Engineer: The target is an excisionase family DNA binding protein from Micrococcaceae.

Target sequence: MTTPALERATVAPNPAVEDDIQKLAQFVKRAPSTAGQQAPCLVSPTGERQEIPAEVYDMLTLIVDALSAGRGVSIVPTDAQLTTQQAADHLGISRPTLVKLLEHGDIPFTKVGRHRRVKLEDLIDYENRARQERRQALDALTAEAAADGTYFTPTTSTSTR

Starting binder: MHKSIKKLLIRVRILKKDGSIIIRDFYVDSSDMAEKRRALQEALDYADSQDEIDAPMELFVKN

This is the structural model for those sequences.
Amino acid sequence: MTTPALERATVAPNPAVEDDIQKLAQFVKRAPSTAGQQAPCLVSPTGERQEIPAEVYDMLTLIVDALSAGRGVSIVPTDAQLTTQQAADHLGISRPTLVKLLEHGDIPFTKVGRHRRVKLEDLIDYENRARQERRQALDALTAEAAADGTYFTPTTSTSTR
Amino acid sequence: MHKSIKKLLIRVRILKKDGSIIIRDFYVDSSDMAEKRRALQEALDYADSQDEIDAPMELFVKN
Repeated sequence: MTTPALERATVAPNPAVEDDIQKLAQFVKRAPSTAGQQAPCLVSPTGERQEIPAEVYDMLTLIVDALSAGRGVSIVPTDAQLTTQQAADHLGISRPTLVKLLEHGDIPFTKVGRHRRVKLEDLIDYENRARQERRQALDALTAEAAADGTYFTPTTSTSTR
Repeated sequence: MHKSIKKLLIRVRILKKDGSIIIRDFYVDSSDMAEKRRALQEALDYADSQDEIDAPMELFVKN
């Protein structure tokens, strides 16, 4: 069981169909947007047409791009509501440390009775902010080290929160 | 109102030889498919540049 209490669906590259994947990648690259009100469709072996939602088509496009580059992908549902223990496991920290983060307001949560629930999406947002702050600190240290060479390293983030 | 995928997180997990895991995330907060595809290409280029133990990319999506 991974740190989140979630099942994964993994699609791996298959060399036997690589040419077909490349053709599909080129097809989705050329396909017009849905601005013309024509929904994308699947056609069954018996010729039956099934319209697919734009969200599904977007996912298919991303999957095909990854497969055509030789990479497998896993789809992870983001609507999961996690207990505090599950959220701590996801972050790789102790449960008391996670509760401290919730009480400090670093991560949004809700209550169901006496139990706190945390959305996986909000954990990911927290990880992104923490990682971005660590990256900025490393960039500052790299810029100090490069000061012997008189070079400036531009930051990739210009926004303040 | 119905929305396409608006938030996309692409997670690349690299399993180092010493057993540690390095995680690199690529985040898009836009409904523009071109931006989502560009972020995926950056993640793919990053994964290729690492020459590490292979792991599937994780896609987290929200409308």

Analyst: All structures and binding effects here come from computation, not measurement.

Engineer: Does swapping D25S and M33F into the binder enhance binding?

Analyst: No, predicted binding is about the same, so the starting design remains the running best. On the binder's helix, F33 covers target D58, T61 and L62 just as methionine does. Strand position 25 only grazes the target either way.

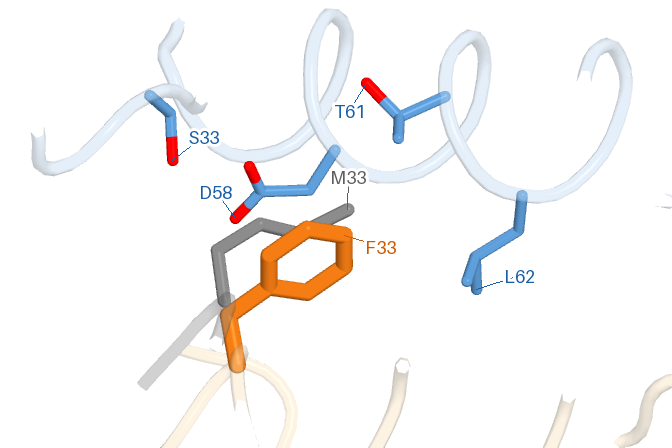
M33F beside target D58, T61 and L62, with the old side chain gray, the new one orange and target residues blue. Here and below, any dashes link polar atoms that lie close in one sampled model; the text follows the consensus of the predictions, so the two can differ.

Engineer: With L9K, R24K, M57L and V61I, would the binder lose grip?

Analyst: No, its predicted grip tightens, making this the running best. On the first strand, K9 trades packing against target I124 for a hydrogen bond to target H90 and a salt bridge to E127. On the third, the larger I61 adds target I75 to its contacts, while L57 keeps its backbone bonds but leaves target R71. K24 makes no lasting contact. Lysine's charge and isoleucine's reach plausibly help, though neither is isolated.

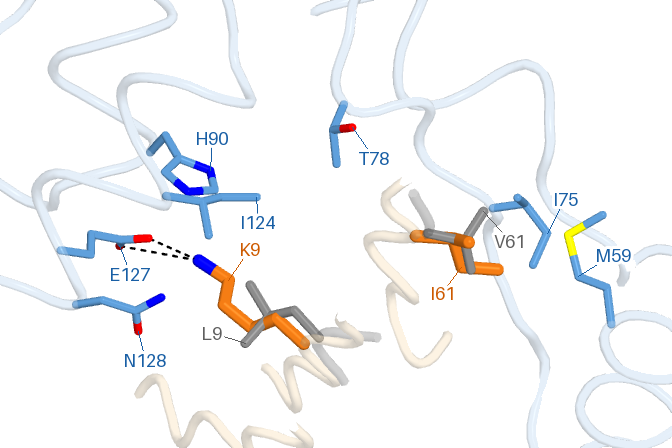
V61I and L9K with target M59, I75, H90, I124 and E127.

Engineer: Would K9A, L40I, L44F and I61M be preferred over the running best?

Analyst: No, the running best is predicted to bind far better. The variant has no reliable pose, so explanations are inferences. Alanine cannot supply K9's polar bonds, and the other swaps reshape side chains resting on target M59, L62, A66 and A69.

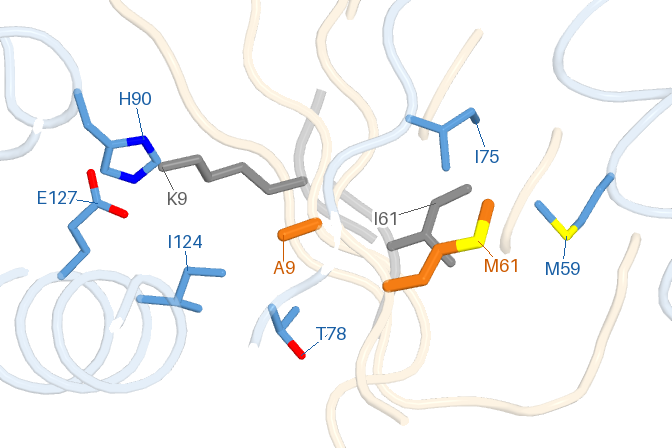
I61M and K9A with target M59, I75, H90 and E127.

Engineer: Do M1Y and Y27F enhance binding?

Analyst: Yes, predicted binding improves, and both join the running best. Without its hydroxyl, the second-strand ring at 27 lies against target E127 and N128 as well as R131. Y1 gives the previously unengaged terminus a contact with target T34. Either addition could explain the gain.

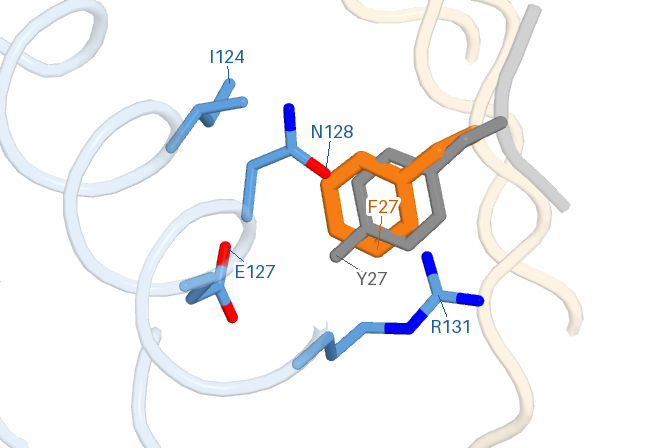
Y27F with target E127, N128 and R131.

Engineer: Would P56L and L59E loosen the grip?

Analyst: Yes, the predicted grip loosens greatly, with no dependable pose. Binder L59 sits against target L62, V73 and I75, where burying a charge is probably costly. Replacing loop residue P56 also removes a rigid ring from target T10, G72 and V73.

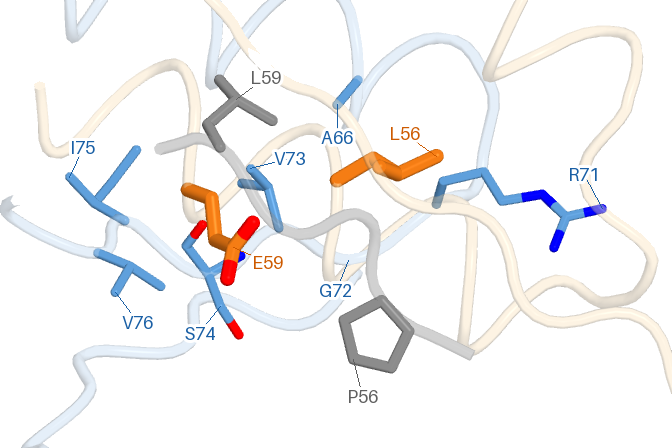
L59E and P56L laid onto the earlier pose, near target G72, V73 and I75.

Engineer: Would S4P, K7Y, E58F and F60M be preferred?

Analyst: No, the running best is predicted to bind better. F58 exchanges a salt bridge with target R8 for packing on target L6, E7, S74 and V76. Y7 reaches target I124, M60 keeps phenylalanine's partners, and P4 has no lasting contact. Binder A47 and D54 lose their bonds to target R71, so the added packing may not repay the polar losses.

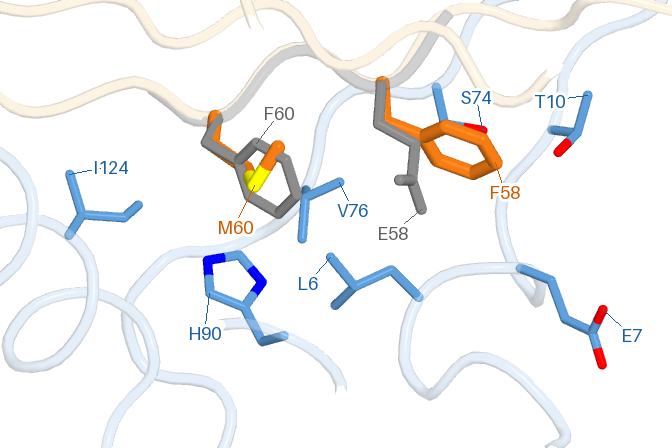
F60M and E58F with target L6, S74, V76, H90 and I124.

Engineer: Do S4A, R11Q, E52D and L59I enhance binding?

Analyst: No, they sharply reduce predicted binding. Binder R11 bonds to the backbone of target H90 and pairs with target E127, and the shorter, neutral glutamine does neither. Binder F27 also slips off target E127 and N128. I59 keeps leucine's contacts, while A4 and D52 have no lasting ones, making R11Q the likeliest cause.

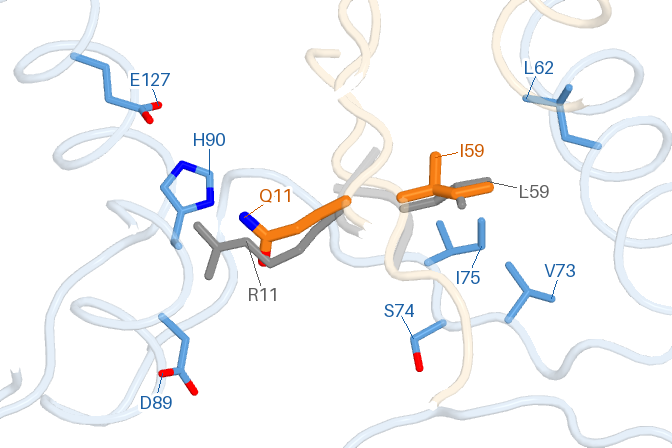
L59I and R11Q with target L62, V73, I75, H90 and E127.

Engineer: Would R37P, L44E, E52A and N63S cost grip?

Analyst: Yes, the modelled grip loosens. P37 gives up arginine's salt bridge to target D65 and may distort the helix, where binder M33 also loses its packing. E44 pairs with target R71 but abandons A66 and A69, small nonpolar residues suited to leucine. Positions 52 and 63 contribute little contact either way.

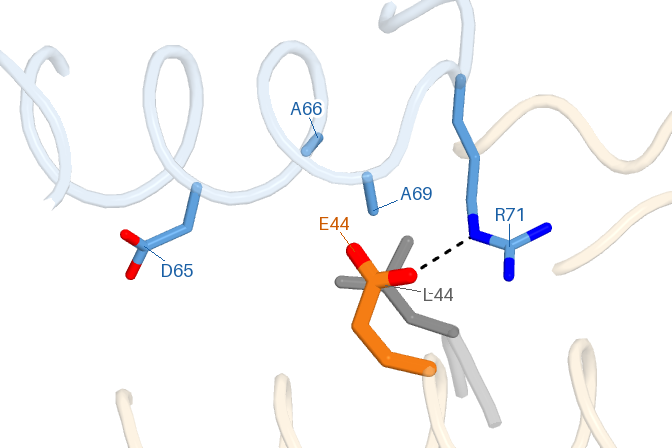
L44E with target A66, A69 and R71.

Engineer: Would S4Y, R11Y, F27T and L57H be preferred?

Analyst: No, the running best is strongly favored in the prediction, and the variant has no trustworthy pose. Losing binder R11's charge and F27's ring together probably weakens the hold around target E127. The swaps at 4 and 57 could contribute too.

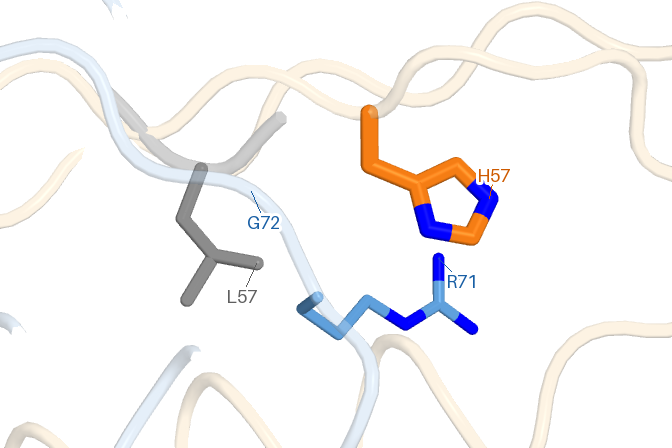
L57H laid onto the earlier pose, beside target R71 and G72.

Engineer: Do A55G, P56L, L57M and L59M enhance binding?

Analyst: No, predicted binding falls steeply. The strand's backbone bonds survive, but L56 loses target T10 and V73, M59 loses target I75, and binder D54 loses its salt bridge to target R71. M57 keeps leucine's contacts. Adding glycine while removing proline may also make the loop too flexible.

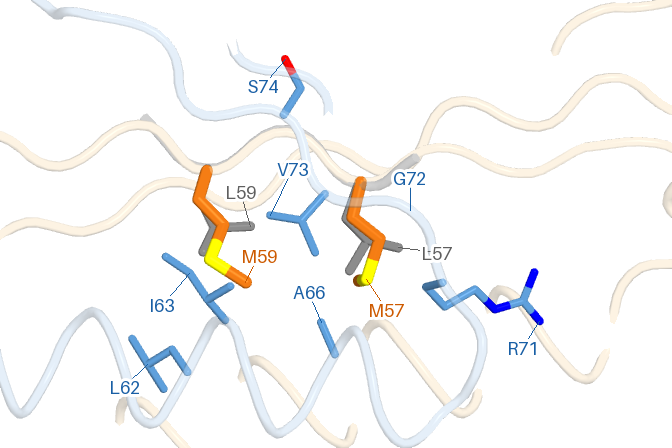
L59M and L57M with target L62, R71, G72, V73 and S74.

Engineer: With R11Y, D29T, M33Y and A47Q, would it lose grip?

Analyst: Yes, the predicted grip is far weaker, and no pose is convincing. Binder R11's salt bridge is again impossible, and glutamine may crowd the spot where binder A47 meets target R71. Nothing separates those effects from the swaps at 29 and 33.

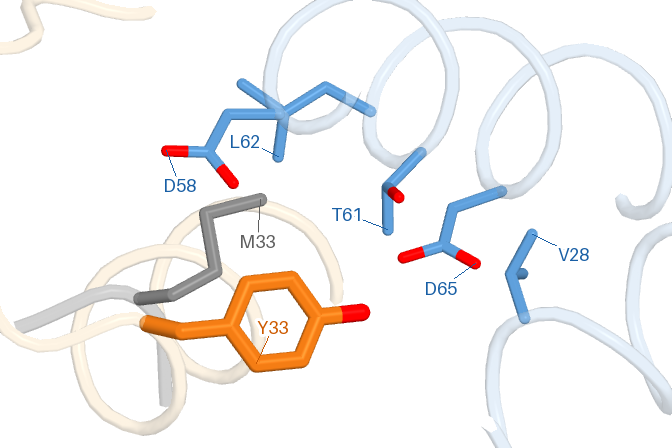
M33Y laid onto the earlier pose, near target D58, T61 and L62.

Engineer: Would K9T, F27D, L40W and A47W be preferred?

Analyst: No, the running best is expected to bind far better, and this variant's placement is uncertain. The swaps remove a positive charge and add a negative one near target E127. The tryptophans may also be too bulky for the helix face against target L62 and R71.

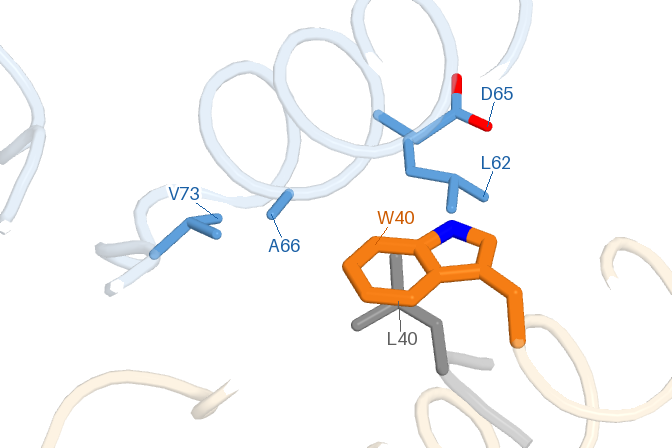
L40W with target L62, D65, A66 and V73.

Engineer: Do K9Y, F27Y, M33F and L57M enhance binding?

Analyst: No, predicted binding drops a long way. Y9 hydrogen-bonds to target E127 but loses the salt bridge and the bond to target H90. Y27 bonds to target N128 while leaving E127 and R131. F33 and M57 keep their predecessors' contacts, which points toward the tyrosines, although positions 27, 33 and 57 have all tolerated these residues before.

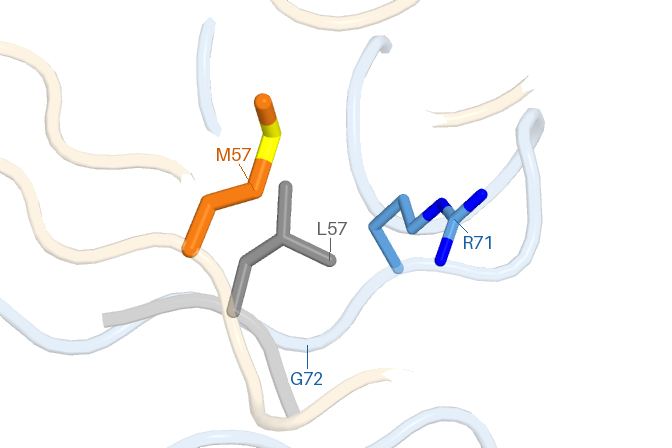
L57M beside target R71 and G72.

Engineer: Would R37K and A47Q loosen the grip?

Analyst: Yes, it is predicted to loosen. K37 keeps the charge but only brushes target K29, T61 and D65, suggesting that arginine's reach and broad tip matter. Q47 still touches target R71 but loses the backbone hydrogen bond, and binder D54 and L57 let go of that arginine too.

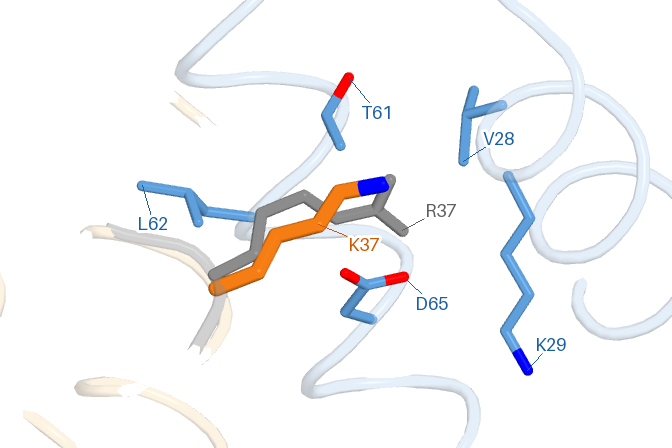
R37K with target K29, T61 and D65.

Engineer: Would S4I, R11V, L44E and L57M be preferred?

Analyst: No, the running best is predicted to bind much better, with no credible pose for the variant. Valine cannot replace binder R11's polar bonds, and glutamate again replaces the leucine facing target A66 and A69. Both are plausible causes.

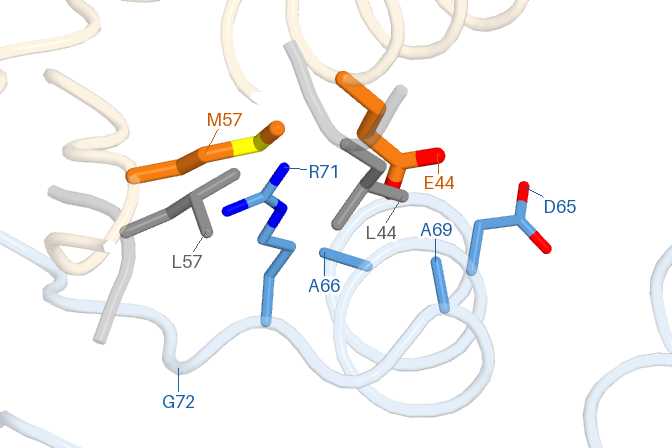
L57M and L44E with target A66, A69, R71 and G72.

Engineer: Do K3S, I22E, D29E and K36Q enhance binding?

Analyst: Yes, predicted binding improves, and this becomes the running best. In the loop at 29, aspartate only skims target N128, whereas the longer glutamate hydrogen-bonds to target N128 and Q132. S3 and the backbone of binder S4 gain hydrogen bonds to target D58. E22 stays off the target, and Q36 hardly meets it. The new bonds may outweigh binder D54's lost salt bridge with target R71.

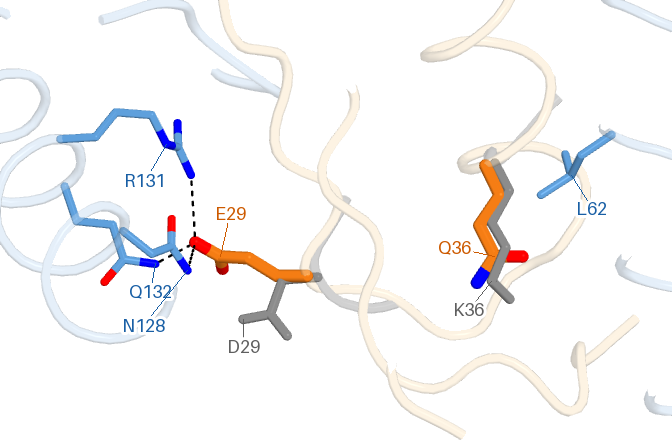
D29E and K36Q with target L62, N128 and Q132.

Engineer: With R37N and Y46W, would it lose grip?

Analyst: Yes, the computed grip loosens. The short, neutral N37 loses the salt bridge to target D65 and the packing on K29 and T61. Position 46 has no lasting contact with either ring, so the missing arginine is the likelier explanation.

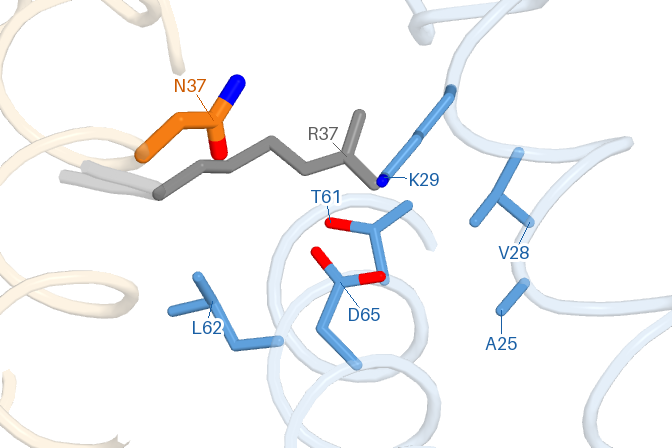
R37N with target K29, T61 and D65.

Engineer: Which design is best overall?

Analyst: The one carrying M1Y, K3S, L9K, I22E, R24K, Y27F, D29E, K36Q, M57L and V61I. It is predicted to bind far better than the start, with a confidently modelled interface.

Final binder: YHSSIKKLKIRVRILKKDGSIEIKDFFVESSDMAEQRRALQEALDYADSQDEIDAPLELFIKN

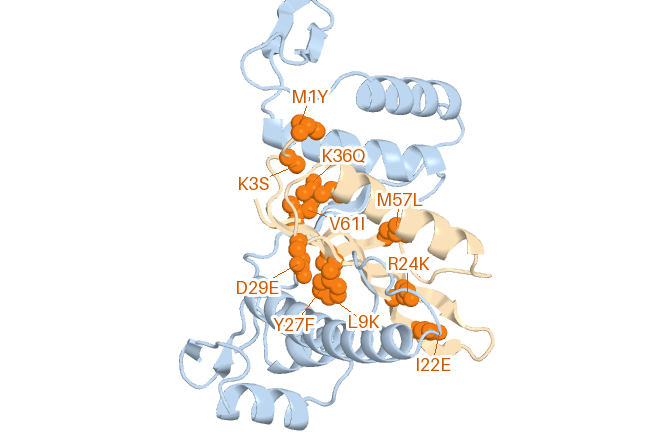
The final complex, with the target pale blue, the binder pale orange and side chains that differ from the start as orange spheres.

Engineer: What does this target want from a binder?

Analyst: The predictions favor a strand at binder positions 57 to 61, backbone-bonded to target G72, S74, V76 and T78. Nonpolar binder L59, F60 and I61 fill the surface alongside, with P56 leading in. On the binder's helix, they favor leucines at 40 and 44, a small residue at 47, and arginine at 37 for target D65.

Around target H90 and E127, they favor binder K9 and R11, with phenylalanine at 27. At the edges, binder S3 and E29 supply hydrogen bonds to target D58, N128 and Q132.

Most trials combine swaps, so individual preferences remain inferences. The predictions disfavor removing the positive charges at binder 9 or 11, replacing R37 even with lysine, putting acids at 27, 44 or 59, replacing P56, and adding bulk at 40 or 47.